# Fitting a minibinder to thymidine kinase 2

How can a small protein cover oily side chains while satisfying the backbone groups and charges that lie among them? That is the problem posed by this site on mitochondrial-like thymidine kinase 2 (isoform X1) from Notothenia coriiceps. Our 88-residue minibinder approaches it with three helices and a strand that pairs with target backbone on both sides.

Target sequence: MHCACVSGNNSPYQQSAPVRMMERSIFSAKYIFVENLYRSGKMPEVDFAVLSEWFDWITTNIFIPVDLIVYLQTSPQTCHERLKQRSREEEKVIPLEYLESIHQLHEDWLIKKSSSPLPAPVLVIPADQNLQEMLHQYKENRDKILTASSL

Starting binder: QDFEEEAEELMKDMEKWIKEIPDDFDDDDEDDAEIFAALMALIKDFQKFLKEAKRRKKNKKKKKAFIFIEHLDDDEVAEDFREFFEEQ

Computed backbone of the complex, before any changes:
Amino acid sequence: MHCACVSGNNSPYQQSAPVRMMERSIFSAKYIFVENLYRSGKMPEVDFAVLSEWFDWITTNIFIPVDLIVYLQTSPQTCHERLKQRSREEEKVIPLEYLESIHQLHEDWLIKKSSSPLPAPVLVIPADQNLQEMLHQYKENRDKILTASSL
Amino acid sequence: QDFEEEAEELMKDMEKWIKEIPDDFDDDDEDDAEIFAALMALIKDFQKFLKEAKRRKKNKKKKKAFIFIEHLDDDEVAEDFREFFEEQ
Repeated sequence: MHCACVSGNNSPYQQSAPVRMMERSIFSAKYIFVENLYRSGKMPEVDFAVLSEWFDWITTNIFIPVDLIVYLQTSPQTCHERLKQRSREEEKVIPLEYLESIHQLHEDWLIKKSSSPLPAPVLVIPADQNLQEMLHQYKENRDKILTASSL
Repeated sequence: QDFEEEAEELMKDMEKWIKEIPDDFDDDDEDDAEIFAALMALIKDFQKFLKEAKRRKKNKKKKKAFIFIEHLDDDEVAEDFREFFEEQ
């Protein structure tokens, strides 16, 4: 059982670096994905209420200080093209309209800062670029990311 | 103490809710399957946060910076980002 996921938990990075990263958060789950399902009419009112009460309890009673949000800012068009190029059987055709909808929710939350509370400062890394340019962006932001706990 | 018991009870409630969701959806309907998959992913995100909270409360070591990576459903970009910082 090889496992890229196991390397995320047991990597030398976790032992030698002062950071712990989690991909996607309970905050984006609520503010973006639950919100998108609810306003599209796909989520029953009772389920929305249950998820909202669970979110409120968790975020009120659990005190994990979040030090930084890293937003890998990809346009809907770029994301759509990358998903098409991967052409996995199970990832058949995510509509561009869906990507546009959740992109706007990300922008309202993380860029405009107008829709929902932010639990931490936001570091935006434009992510439409090729791998070499993205590695440059990561190098430029390396110190901000690795020392986020000192803020 | 109360926190750990309340978190475990909440995770059990989530597991029970997950079992009841399939009764409300027709797996053969593509729209219902997409909605069901999205609800499963949301519950998994809630459970991941609860598990992380329990882990951090047990671990009294010096706190590490806690960072969320947010992205527009583009796993390749997120994986490249994580690989860069795991090699440090």

All structures and outcomes here are a prediction model's estimates, not measurements. Mutations are always in the binder, and each variant is made from, and compared with, the running best.

## The strand and neighboring helices

How would Met14 to Leu with Glu70 to Asp change the interaction? It would weaken it greatly, the model predicts. Leucine keeps methionine's contact with target Trp54. On the strand, Glu70 hydrogen-bonds to target Ser25 and Ser28 and lies against Trp109; the shorter aspartate reaches only Ser28 of these. Lost reach is the likelier culprit, and the starting design stays.

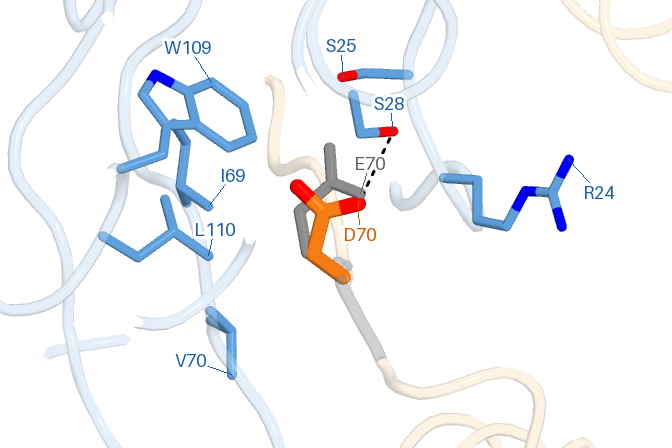
Glu70 to Asp near target Ser25, Ser28 and Trp109, with the old side chain gray, the new one orange and target residues blue. These views use one predicted model apiece and draw its polar contacts as dashes; the text counts only contacts that most of the models share.

Say we engineer Phe68 to Val and Ile69 to Val: gain, loss or no real change? No real change is predicted, and neither is kept. The valines give up target Met21, Met22 and Phe27 but preserve the backbone hydrogen bonds, which may matter more here than bulk.

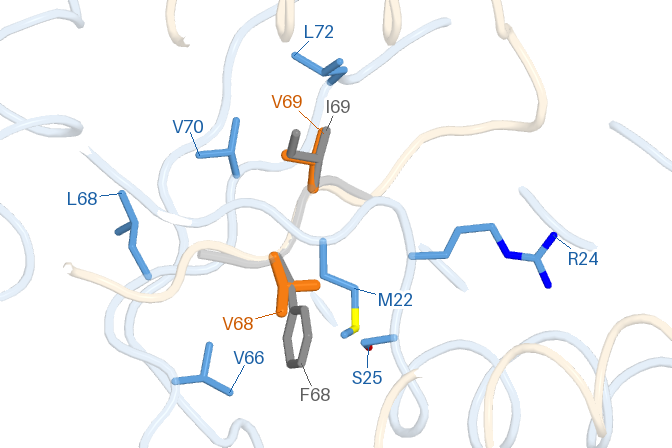
Phe68 to Val and Ile69 to Val near target Met22, Val66 and Leu72.

Is binding diminished by Phe49 to Asn with Glu70 to Asp? Yes, severely, in the prediction. Phe49, on the second helix, normally meets target Ile26, Ile58 and Ile64, poor company for a polar amide. The model cannot place this variant reliably, so its contacts offer no explanation.

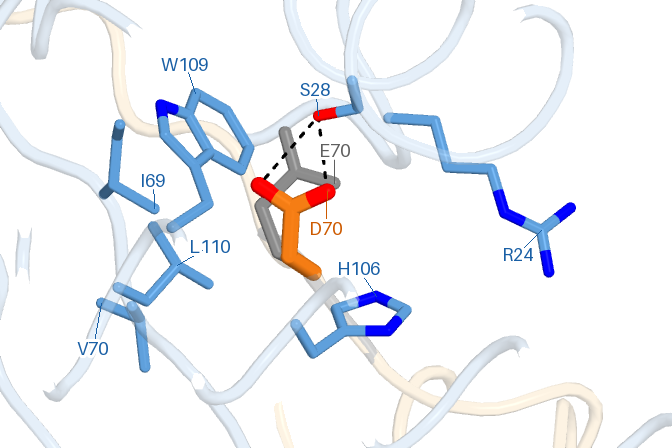
Glu70 to Asp with target Arg24, Ser28 and Trp109.

Would ordering Glu6 to Gln with Lys48 to Met give me a better binder? Yes, a better one is predicted, and it becomes the running best. Position 6 still touches target Trp57, now without a charge. Position 48 trades a hydrogen bond to the target's Glu23 backbone for nonpolar contact with Met22. Either mutation could be responsible.

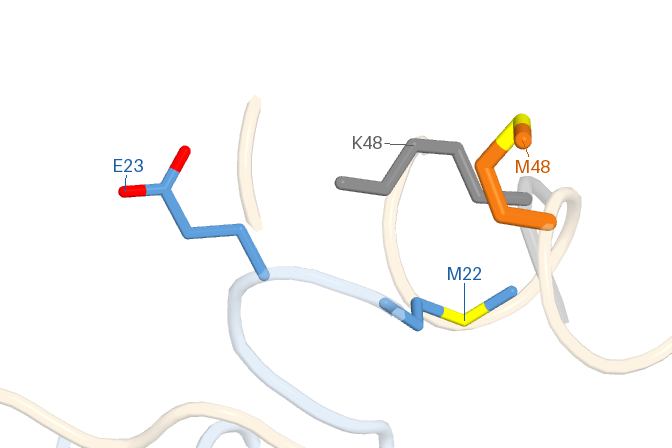
Lys48 to Met beside target Met22 and Glu23.

If you tried Glu52 to Asp with Glu70 to Met, what would you anticipate? A steep decline in computed binding. Aspartate keeps the salt bridge to target Arg20 but loses Ile64. Methionine nestles against target Tyr71, Trp109 and Leu110, yet forfeits the hydrogen bonds to Ser25 and Ser28. Filling this pocket is apparently not enough.

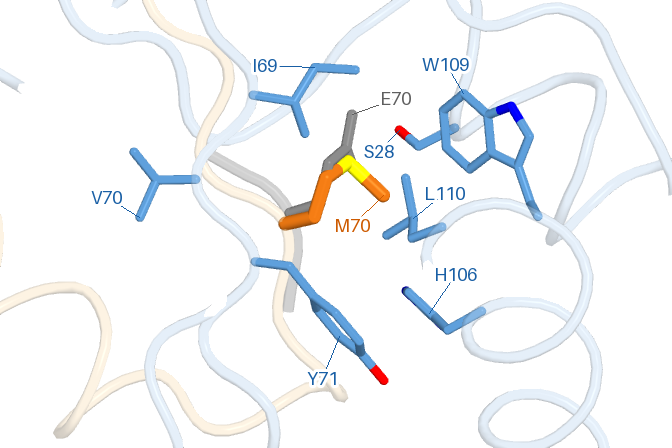
Glu70 to Met among target Ser28, Tyr71, Trp109 and Leu110.

## Around the ends of the strand

How would Asp73 to Val with Ala78 to Val affect binding? The model expects it to weaken. Loop residue 73 exchanges its salt bridge with target Arg24 for contact with Leu83, Ile94 and Leu99, while Val78 presses on target Glu23. Leaving these charges beside nonpolar groups may outweigh the new packing.

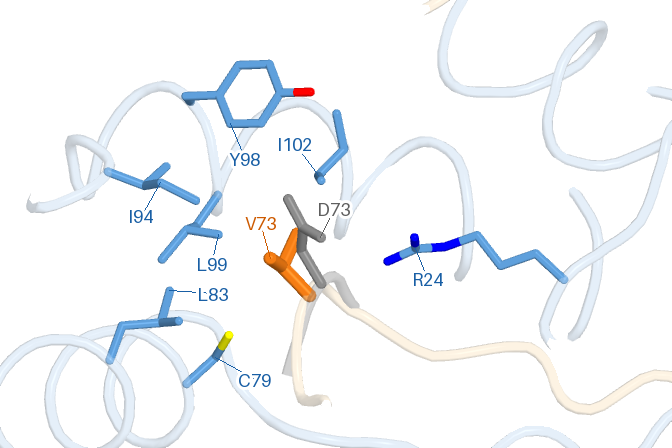
Asp73 to Val near target Arg24, Leu83, Ile94 and Leu99.

Suppose we introduce Ile43 to Ser and Ala65 to Arg: gain or loss? A large predicted loss. Arginine, at the strand's entrance, adds hydrogen bonds to the target backbone around Ile145. Serine, however, abandons the target's Trp54, which isoleucine covered. Extra bonds at one edge may not repay an exposed aromatic ring elsewhere.

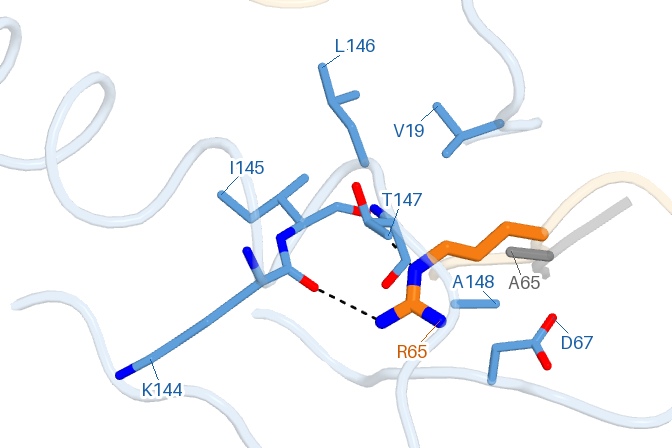
Ala65 to Arg near target Lys144, Ile145 and Thr147.

Do Ala65 to Pro and Phe66 to Ile diminish binding? Yes, according to the model. Strand pairing survives, but proline loses target Ser149, and isoleucine lacks the ring's contacts with Arg20, Met22, Ile64 and Val66. A side chain that branches so early may not reach this patch.

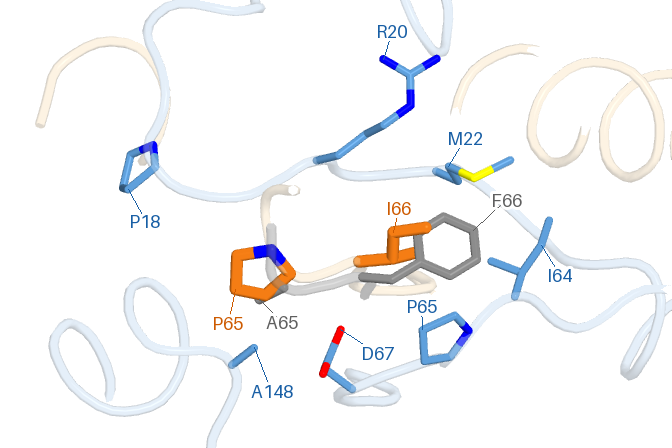
Ala65 to Pro and Phe66 to Ile near target Arg20, Met22, Ile64 and Asp67.

## The second helix and the rim

Would a design with Phe46 to Val and Asp74 to Val be a better order? No, it is predicted to bind far worse. Phe46 fills a hollow lined by target Ile26, Ala29, Leu51, Trp54 and Phe55, whereas valine touches only Ile26 and Ile58. Val74 meets target Cys5 but gives up a salt bridge to Arg82. Both losses could hurt.

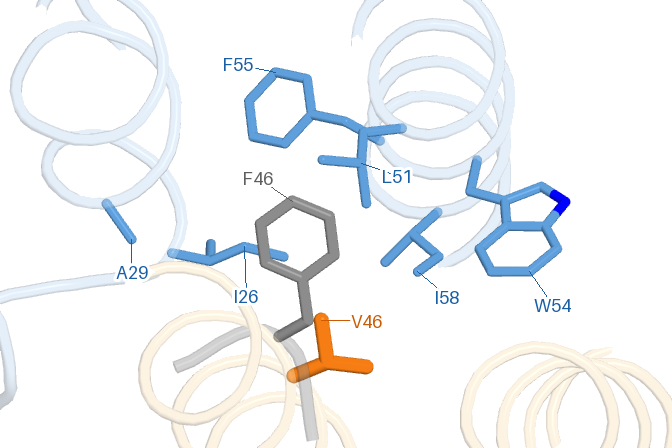
Phe46 to Val among target Ile26, Leu51, Trp54 and Phe55.

What would you anticipate from Lys64 to Phe with Phe84 to Glu? A decline in predicted affinity. Phe64 rests on target Pro18 and Arg20, where lysine made little contact. Glu84, on the third helix, gains a salt bridge to target Lys139 but replaces a ring beside Tyr138. The local contacts look favorable and do not readily explain the result.

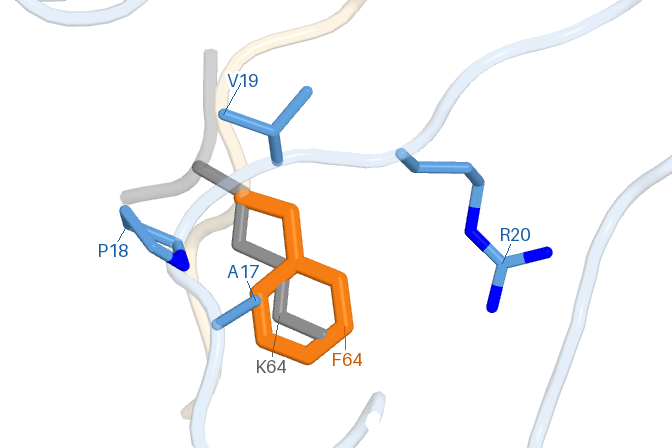
Lys64 to Phe near target Pro18 and Arg20.

How would Asp45 to Glu with Gln88 to Met alter the interaction? They would weaken it, by the model's estimate. Position 45 touches target Ala29 either way. The binder's terminal glutamine hydrogen-bonds to target Arg142, which methionine only grazes, so that lost bond is a plausible cause.

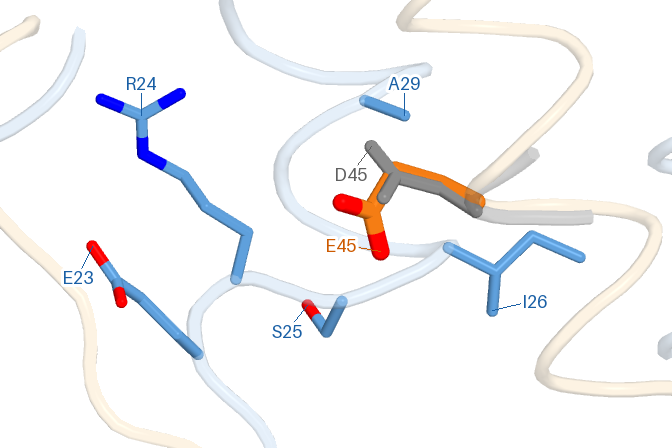
Asp45 to Glu near target Arg24 and Ala29.

Say we make Leu42 to Gln and Ile43 to Ala: what happens to binding? A heavy loss is computed. Glutamine keeps leucine's neighbors, target Ala29 and Val34, and adds Phe33, but brings polarity to an oily surface. Alanine, like serine earlier, falls short of target Trp54.

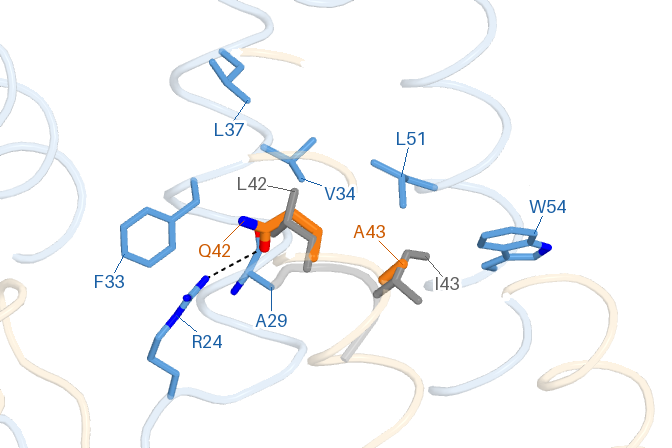
Leu42 to Gln and Ile43 to Ala near target Ala29, Phe33, Val34 and Trp54.

## Along the strand and into the loop

Is binding diminished in the variant with Phe68 to Trp and Glu70 to Trp? Yes, the prediction is weaker. Trp68 retains only target Met22, Trp70 hardly engages, and the backbone hydrogen bonds at both positions disappear. The large rings probably push the strand out of place.

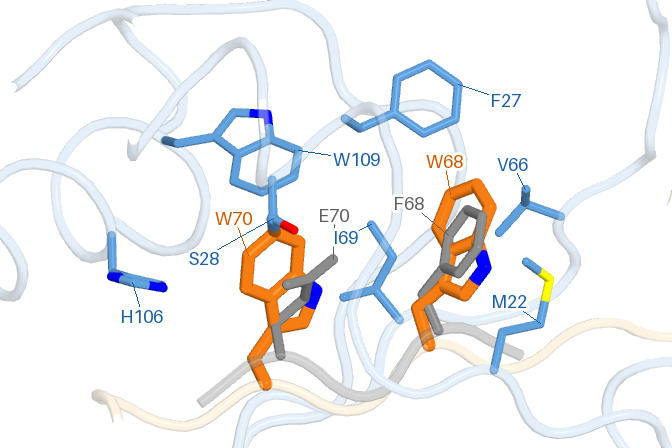
Phe68 to Trp and Glu70 to Trp near target Met22, Ser28 and Trp109.

Would ordering Phe66 to Met with Ile67 to Val get me a better binder? Yes, the model favors it, and it becomes the running best. Unlike isoleucine earlier, flexible methionine keeps the ring's contacts with target Arg20, Met22 and Ile64. Its backbone also bonds to target Leu68, though isoleucine's did too. Val67 loses target Ile145 but stays paired. The two may jointly seat the strand more comfortably.

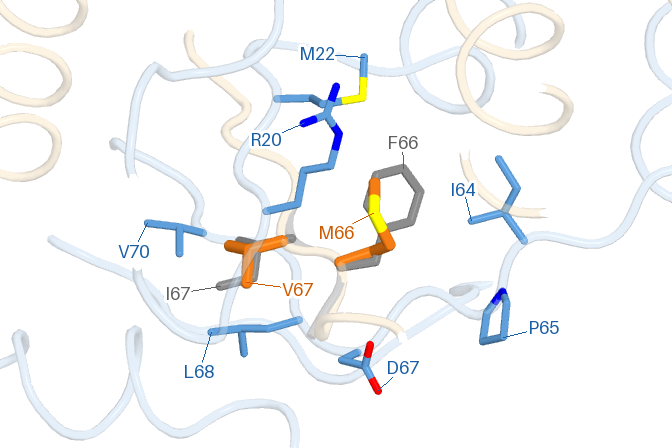
Phe66 to Met and Ile67 to Val near target Arg20, Met22, Ile64 and Leu68.

If you tried Asp73 to Leu with Gln88 to Lys, what would you expect? A decline in modelled binding. Leucine finds target Phe33, Tyr98, Leu99 and Ile102 at the cost of aspartate's bonds to Ser7 and Arg24. Lysine loses the hydrogen bond to target Arg142, whose positive charge may repel it.

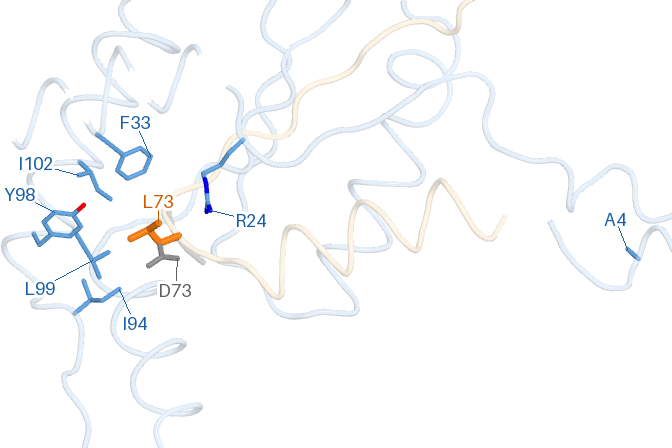
Asp73 to Leu near target Arg24, Phe33, Tyr98 and Leu99.

How would Phe49 to Gln with His71 to Pro change things? They would sharply weaken predicted binding. Glutamine keeps target Ile64 but loses Ile26 and Ile58. Proline, just past the strand, bonds through its backbone to target His106 but cannot replace histidine's hydrogen bond to Glu23. Either loss could matter.

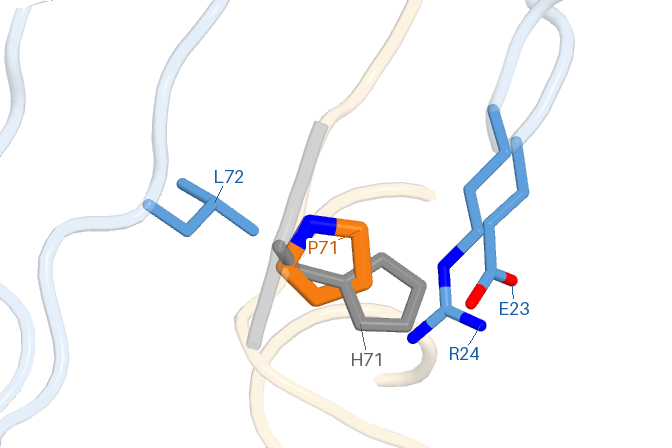
His71 to Pro near target Glu23, Arg24 and Leu72.

## The first and third helices and the loop

Say we engineer Phe81 to Ala and Arg82 to Met: gain or loss? A predicted loss. Phe81 spans target Tyr13, Val70, Leu72, Tyr138 and Ile145, of which alanine keeps only Tyr138. Methionine touches target Met21 but surrenders arginine's bonds to Ser11 and Glu23, probably leaving that acid less well compensated.

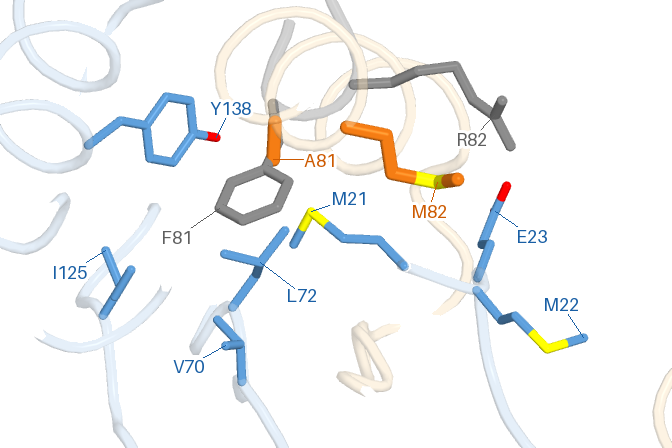
Phe81 to Ala and Arg82 to Met near target Met21, Glu23 and Tyr138.

Is binding diminished by Trp17 to Phe with Asp73 to Ala? Yes, in the model. On the first helix, the smaller ring still meets target Asp47, Val50 and Trp54 but misses Leu51. Alanine touches target Leu83 and, like the other replacements at 73, forfeits the Arg24 salt bridge.

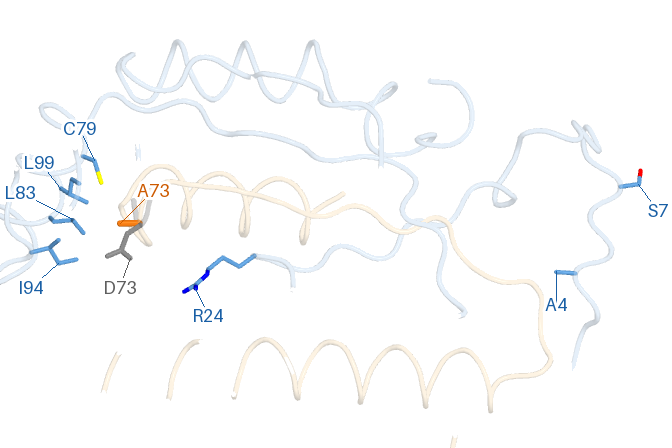
Asp73 to Ala near target Ser7, Arg24 and Leu83.

Would ordering Trp17 to Phe with Arg82 to Met improve my binder? No, a much worse one is predicted. Target Leu51 and the Glu23 salt bridge are again lost, and binder Asp75 sits near Glu23, like charge against like. Each mutation has appeared in another weaker variant, but neither has been tested alone.

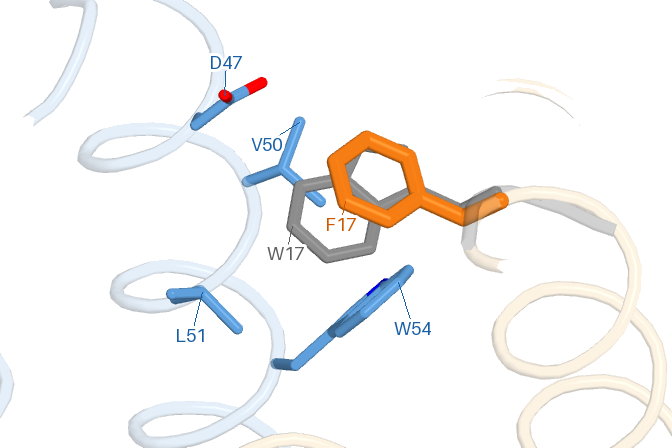
Trp17 to Phe near target Asp47, Val50, Leu51 and Trp54.

## What this target wants

The best design overall carries Glu6 to Gln, Lys48 to Met, Phe66 to Met and Ile67 to Val. It is predicted to bind far better than the start, with a confidently modelled interface.

Final binder: QDFEEQAEELMKDMEKWIKEIPDDFDDDDEDDAEIFAALMALIKDFQMFLKEAKRRKKNKKKKKAMVFIEHLDDDEVAEDFREFFEEQ

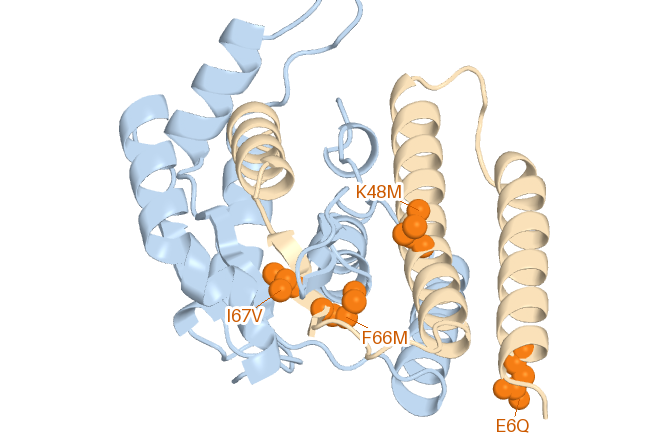
The final complex, with the target pale blue, the binder pale orange and side chains that differ from the start as orange spheres.

Because the mutations came in pairs, advice on single positions is inference. The predictions favor a binder strand, residues 65 to 70, paired with the target backbone on both sides. Flexible methionine suits 66, and valine is tolerated at 67, or at 68 and 69. Position 70 appears to need glutamate's combination of length and polarity to reach target Ser25 and Ser28.

They also favor substantial hydrophobic side chains on the binder's helices: Trp17, Leu42, Ile43, Phe46 and Phe49 over the target surface around Ile26 and Trp54, Met48 beside target Met22, and Phe81 against target Tyr138. Polar partners are worth keeping too: binder Asp73 with target Arg24, Asp74 with target Arg82, His71 and Arg82 with target Glu23, and Gln88 with target Arg142.

The predictions discourage shrinking the helical anchors or making them polar, crowding the strand with tryptophans, and trading these salt bridges for extra oily contact.